Q: What is the target, and where does the binder sit on it?

A: It is an anti-sigma regulatory factor, a Ser/Thr protein kinase from Actinokineospora, or possibly one domain of it. A 94-residue minibinder lies against a mostly helical site with both charged and hydrophobic patches. All structures and binding outcomes here are computed predictions, not measurements.

Q: The target sequence is: MGESAGSWSLSVPGVPASVAVTRRTLRSWLTKSGIACGLIDDVVLCASEAVTNAIQHGYRGAEGTVLVSVHLADEGVVLTVVDEGDWLPTQDGIGVSHGWGLPLIEAICRTVDLTRTLGKTVLTARLGMAT

The starting binder, our first running best, is: EEEEEEEDEKDLRAYFHRKIEVLFRIVIKRVSSSSFKNNDKKKKLEELNKLFKEVEKEVKKEGKEIQGLDEEFGKFLDEVLDKHKKKALEAFKQ

This is the structural model for those sequences.
């Protein structure tokens, strides 16, 4: 787990238990960082859903890792989730709120960018208010 | 040990409550930006608020008895949301 002023990162295995670890450690760090409680809840929700989606990729491979990064910027919060699994677009919906992961992230984020390459998926989400 | 599990349970409950709020917000936005007449929109929004309260009650009631793995509580929440999602969508068809 990496922490510094305005930045946080965590590397977890692609297993279901990693969602709870991500949620707890990210919430703890955000609480100490002093951002608004409502924004904390949204960042934690987005990160949890993004990690759940990434685990679906790594869970099939069983050996994938998921890298979660959060950066506090002037325009809000930037969340990045990177996984090394093979993404299958027709098999989403494992985990909490089956089939709602990406719509949920899109509903609470200002922007969501999803880039897929062979063996790697990068989700970048921006939350909170622009200055 | 027991305090850590209780803290984890509280965190998990807050997470799911927020998730339910956002999901219903998505549906409310769909109704609000639809071409329904204002009186129809008001009726649909009242029905959605009632449904949201029913879902909250189910999660609170069953959530107290579901402790342990995040996955088991997630499956319960998915079943509740799918059940009420289907009802909500049928209520807003024309």

Pick the word for the predicted binding of the binder's Asp78→Asn variant: stronger or weaker?

A: Neither; about equal. Asp78, in the binder's third helix, rests against target Val96, whereas Asn only grazes target Trp100. Binder Ile26 also loses contact with that tryptophan. The negative charge seems dispensable, and the starting design stays.

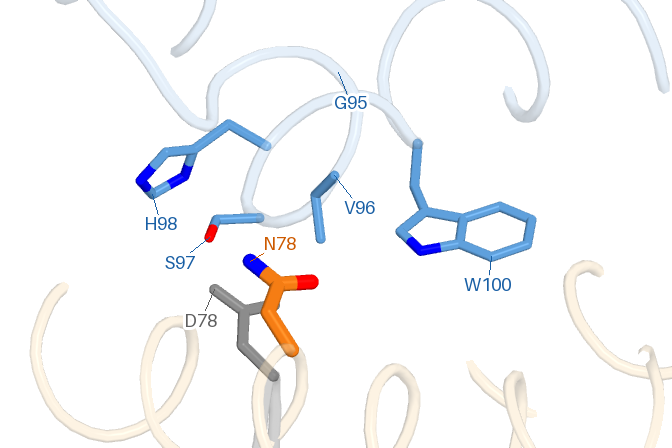
Asp78→Asn near target Val96 and Trp100, with the old side chain gray, the new one orange and target residues blue. Only one of the repeated predictions is pictured each time, with dashes for its possible hydrogen bonds; the discussion ignores those that don't recur across predictions.

Q: Does Asp78→Glu give the target a stronger predicted partner than the running best?

A: No, an equivalent one, so it is not kept. The longer acid gives up target Val96 and just brushes Ser97, while binder Ile26 picks up target Pro103. The Val96 contact apparently matters little.

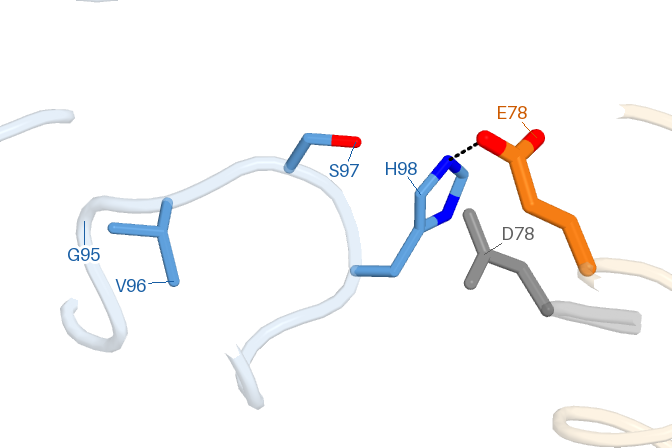
Asp78→Glu beside target Val96, Ser97 and His98.

Q: Is Asp8→Gln, in the first helix, predicted to be favourable for binding?

A: It is neutral, and nothing changes hands. Asp8 forms a salt bridge with target Arg23 and leans on Arg24; uncharged Gln keeps only the latter contact. Binder Ile26 again gains target Pro103. The bridge may be redundant, since binder Asp11 and Asp70 also pair with that arginine in the starting design.

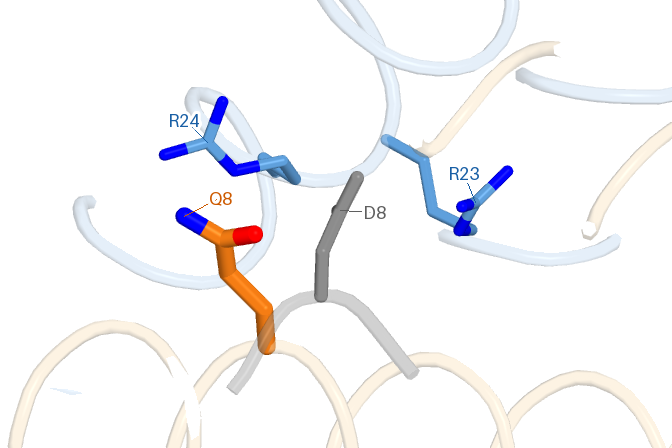
Asp8→Gln beside target Arg23 and Arg24.

Q: Relative to the running best, is the Asp8→Trp variant modelled as tighter or looser?

A: Neither; predicted affinity is about the same. Trp loses the bridge to target Arg23 and hardly reaches Arg24. An aromatic ring can stack against arginine, but this one finds little to hold. The starting design remains.

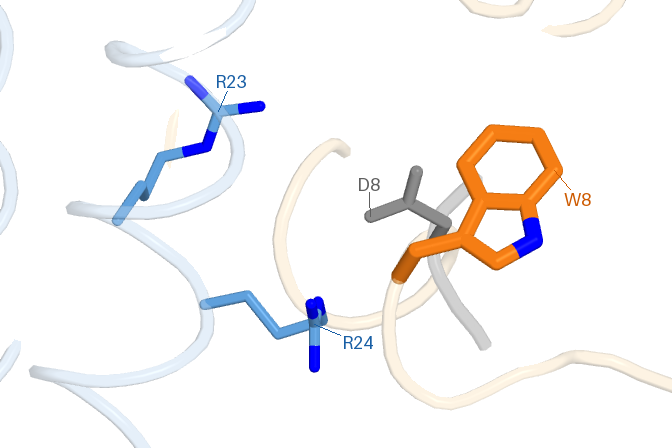
Asp8→Trp beside target Arg23 and Arg24.

Q: Should I expect Asp11→Glu, Leu12→Phe and Ile26→Val together to boost binding?

A: Yes, a boost is predicted, and this becomes the running best. All lie in the first helix. Glu11 keeps the aspartate's salt bridges to target Arg23 and Arg27 and adds packing against Arg27, plausibly through its longer reach. Phe12 touches target Arg23 more lightly than Leu did. Val26 only skims target Trp100, Pro103 and Ala107, where Ile pressed on Trp100, Leu104 and Ala107.

Elsewhere, binder Tyr15 gains a hydrogen bond to target Ser48, and binder Val27 meets target Trp100. This variant alone cannot apportion the credit.

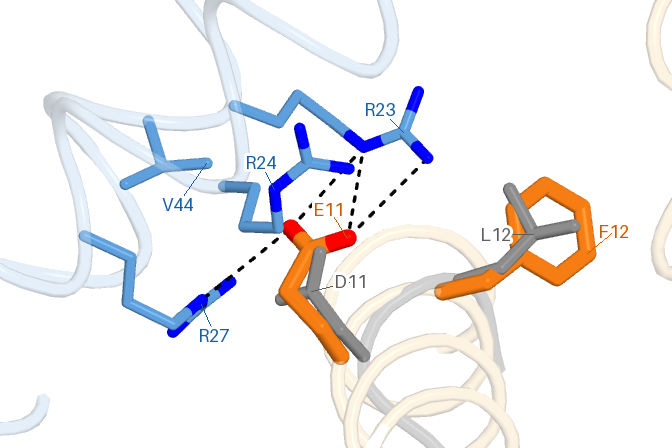
Asp11→Glu and Leu12→Phe near target Arg23, Arg24, Arg27 and Val44.

Q: True or false: the Ile66→Glu variant is predicted to bind less tightly than the running best.

A: False; it is predicted to bind far more tightly and takes over as the running best. Position 66, in the second helix, has no steady target contact as either residue. Yet binder Leu51 and Val55 now pack against target Trp100, while binder Val22 loses target Leu45 and Leu104, and binder Lys19 loses its packing on target Glu49. Replacing a hydrophobic side chain with a charged one may alter how the helices settle, but that is an inference.

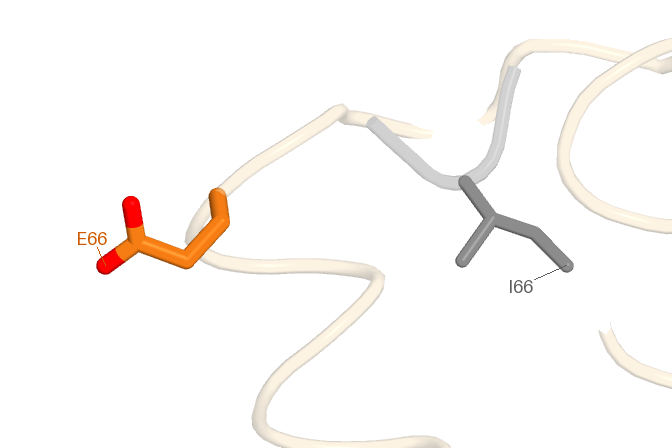
Ile66→Glu, with the old binder laid onto the new pose and no target residue close enough to draw.

Q: Stronger or weaker: what is the prediction for Phe12→Met, Lys19→Met and Leu23→Met combined?

A: Much weaker, with no reliable bound arrangement, so the variant is dropped. In the running best, Phe12 lies against target Arg23, Lys19 pairs with target Glu49 while lying along Leu45 and Leu104, and Leu23 contacts target Trp100 and Leu104. Methionine cannot replace lysine's charge, which is one possible cause, but no single substitution can be blamed.

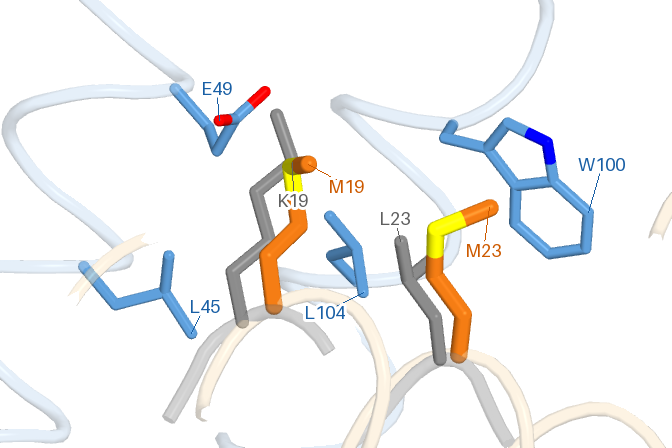
Lys19→Met and Leu23→Met with target Leu45, Glu49, Trp100 and Leu104.

Q: Would Arg30→Tyr make a stronger partner for the target?

A: No, an equivalent one is predicted, and Arg stays. Arg30, further along the first helix, lies against target Trp100; Tyr makes no lasting contact. Binder Leu51 also leaves the tryptophan, while binder Val22 regains target Leu45 and Leu104, perhaps compensating.

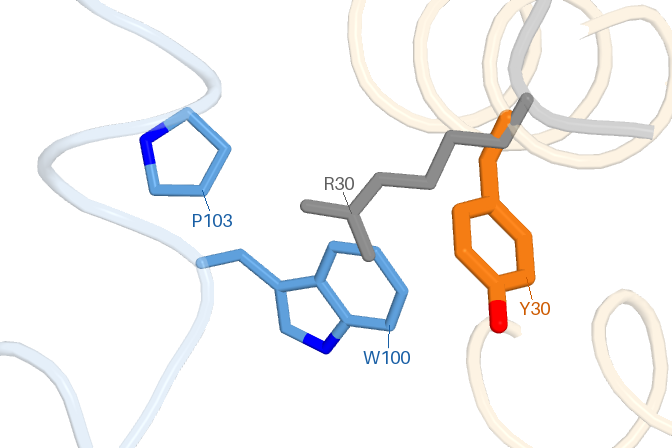
Arg30→Tyr near target Trp100 and Pro103.

Q: Is the combination of Leu23→Met, Arg30→Tyr and Glu58→His favourable?

A: No, it is predicted to be unfavourable and is set aside. Met23 keeps leucine's contacts with target Trp100 and Leu104, but Tyr30 and the second helix's His58 lose their predecessors' hold on Trp100. The binder shifts, trading Leu51 and Val55 packing on that ring for hydrogen bonds to it from Asp78 and the Gly74 backbone. Tyr30 alone was neutral, so suspicion falls on the other substitutions or the combination.

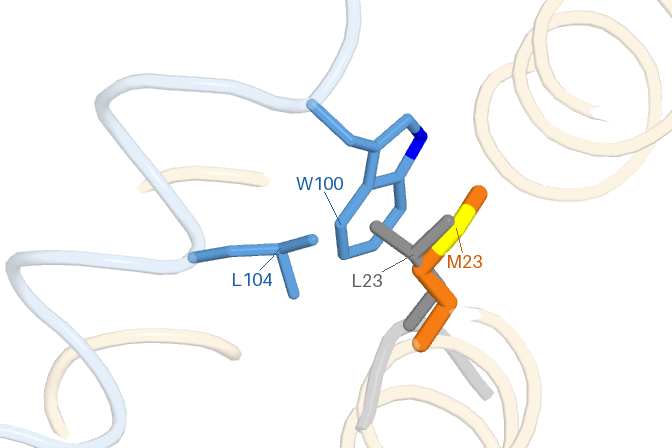
Leu23→Met beside target Trp100 and Leu104.

Q: Is the Arg30→Lys variant a tighter or looser binder than the running best?

A: Neither; predicted affinity matches, so the running best stands. Lys keeps the charge but lacks arginine's flat end group and loses target Trp100. Binder Val22 gains target Leu45, and binder Phe12 loses target Arg23. As with Tyr, the contact from position 30 looks optional.

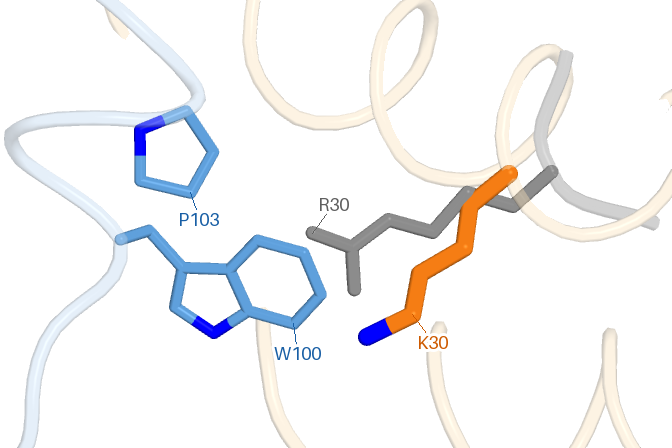
Arg30→Lys near target Trp100 and Pro103.

Q: Should I expect Val27→Phe to improve binding?

A: No, expect a decline; Val is retained. Both side chains pack against target Trp100, but with Phe present, binder Val26 and Leu51 lose their contacts with it. The big ring may keep its neighbours from closing around the tryptophan.

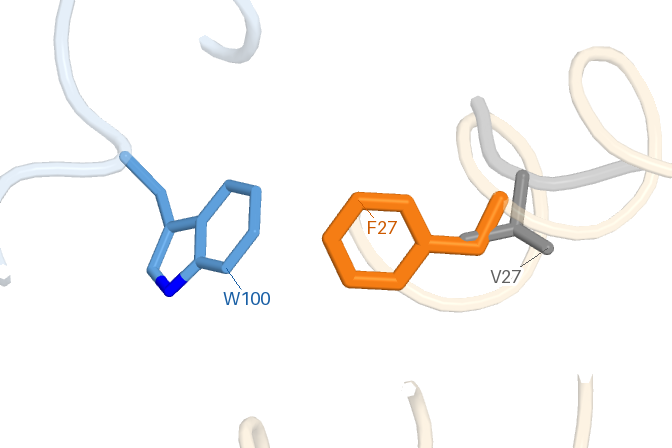
Val27→Phe beside target Trp100.

Q: True or false: the Glu11→Asp variant is modelled to bind less tightly than the running best.

A: True, far less tightly, so Glu stays. Asp still bridges to target Arg23 and Arg27 and even adds packing with Arg24, although binder Phe12 loses Arg23. These contacts do not explain so large a drop. Glutamate's extra reach or greater helix preference may matter. This reversal suggests that Glu11 contributed to the earlier three-substitution gain.

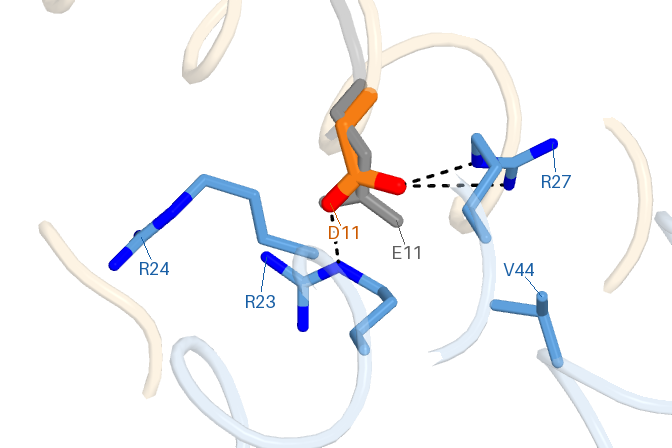
Glu11→Asp with target Arg23, Arg24, Arg27 and Val44.

Q: Which word fits the predicted binding of Val26→Glu, stronger or weaker?

A: Weaker, by a wide margin, and it is discarded. Val26 sits against target Trp100, and with Glu no trustworthy pose emerges. A carboxylate is probably costly to shield from water beside this hydrophobic patch.

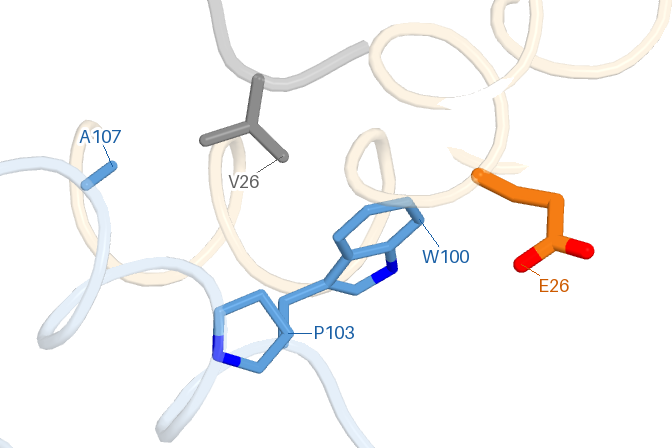
Val26→Glu, with the variant laid onto the earlier design's pose, near target Trp100, Pro103 and Ala107.

Q: Does Leu23→Ile offer the target a stronger partner?

A: No, the prediction is an equivalent one, so Leu remains. Ile, equally large and hydrophobic, preserves the packing on target Trp100 and Leu104. Around it, binder Arg30 moves from target Trp100 to Ile94, binder Leu51 and Phe12 lose contacts, and binder Val22 regains target Leu45 and Leu104.

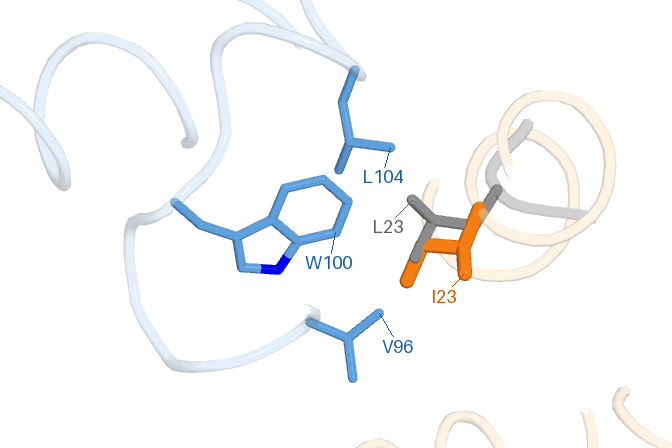
Leu23→Ile with target Val96, Trp100 and Leu104.

Q: Is Leu23→Phe a favourable substitution for binding?

A: No, it is predicted to be strongly unfavourable and is not adopted. Phe keeps target Trp100 but loses Leu104, and binder Leu51 and Val55 both come off the tryptophan. Given that Ile is tolerated, this space seems to suit a branched aliphatic side chain better than a rigid ring.

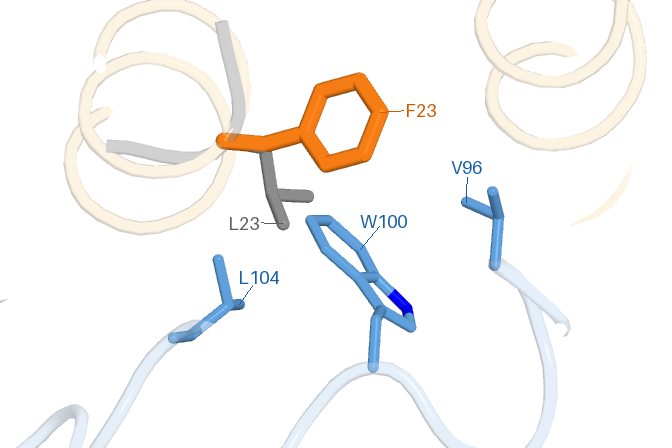
Leu23→Phe with target Val96, Trp100 and Leu104.

Q: With Val26→Glu, Val27→Thr and Glu58→Asp together, is binding tighter or looser than in the running best?

A: Looser, the prediction says, and the running best holds. Glu26 still contacts target Trp100, as Val did, but polar Thr27 and shorter Asp58 now only brush it, Asp58 also grazing target Ser97. Binder Leu51 loses the ring, and binder Lys19 loses target Leu104. The decline is milder than with Glu26 alone, for reasons the contacts leave unclear.

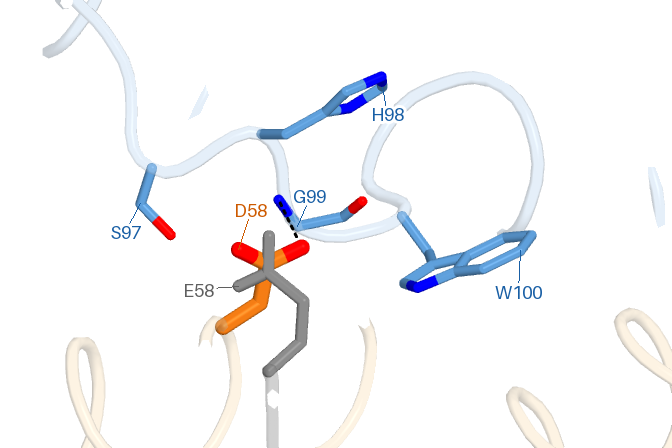
Glu58→Asp near target Ser97, His98, Gly99 and Trp100.

Q: Should I expect a boost from Val27→Leu?

A: No, expect a steep decline, so Val stays. Leu loses valine's contact with target Trp100 and the binder shifts: its Val26 leaves the tryptophan, its Leu23 leaves target Leu104, and its Glu71 meets target Pro16. Both larger replacements fare poorly, suggesting that valine's compact shape fits, though size alone cannot explain why Leu does worse than Phe.

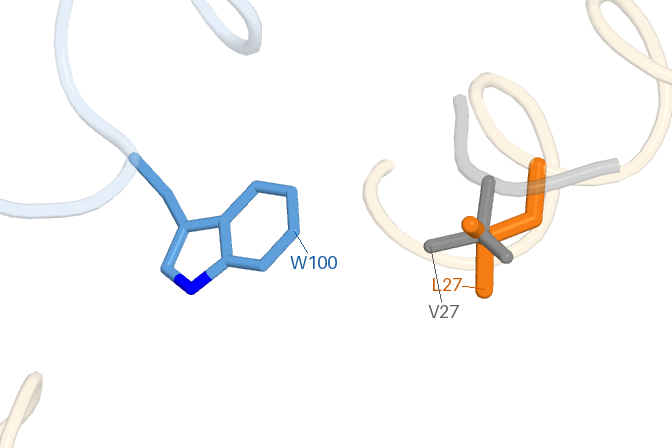
Val27→Leu beside target Trp100.

Q: True or false: the Ala14→Arg variant is predicted to bind less tightly than the running best.

A: False; it is predicted to bind more tightly and becomes the running best. Ala14, in the first helix, scarcely reaches target Arg27. Arg packs against both Arg27 and target Asp41 and forms a salt bridge with the latter, which presumably outweighs having like charges close together. Binder Lys19 regains packing on target Glu49 and binder Val22 on target Leu45 and Leu104, while binder Phe12 loses target Arg23.

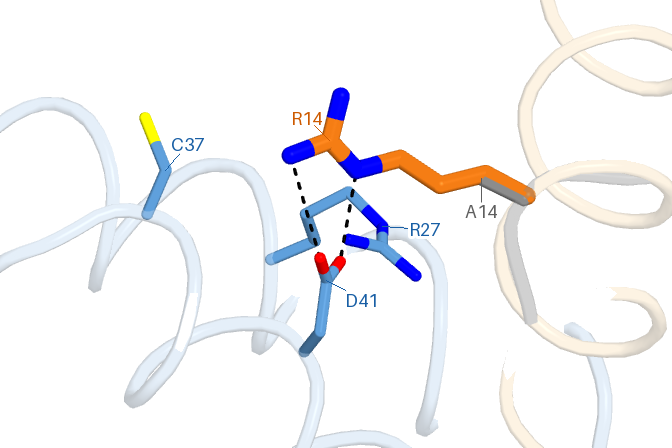
Ala14→Arg with target Arg27, Cys37 and Asp41.

Q: Which design is best overall?

A: That last variant, which carries Asp11→Glu, Leu12→Phe, Ala14→Arg, Ile26→Val and Ile66→Glu. It is predicted to bind far better than the start, with a confidently modelled interface.

Its sequence is: EEEEEEEDEKEFRRYFHRKIEVLFRVVIKRVSSSSFKNNDKKKKLEELNKLFKEVEKEVKKEGKEEQGLDEEFGKFLDEVLDKHKKKALEAFKQ

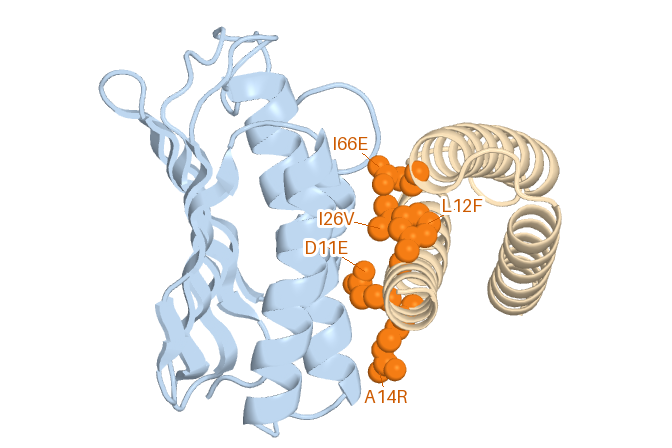
The final complex, with the target pale blue, the binder pale orange and side chains that differ from the start as orange spheres.

Q: What does this target want from a binder?

A: The predictions favour a first helix that matches charges at one end and offers hydrophobic packing at the other. Binder position 11 needs Glu rather than Asp against target Arg23 and Arg27. Binder Arg14, Arg18 and Lys19 pair with target Asp41, Asp42 and Glu49 respectively, and binder Tyr15 hydrogen-bonds to that glutamate. Binder Val22 covers target Leu45, Leu104 and Ile108. Arg18, Tyr15 and Val22 are never varied, so their importance is inferred from contacts alone.

Around target Trp100, the predictions favour modest aliphatic side chains: Leu or Ile at binder position 23 and Val at 26 and 27, backed by Leu51 and Val55 from the second helix. Glu is preferred to Ile at 66, despite making no steady contact. Positions 8, 30 and 78 tolerate the replacements tried, and binder Glu62 near target Glu49 remains an untested like-charge pairing.

The predictions argue against Phe at 23, Phe or Leu at 27, an acid at 26, and shortening Glu11.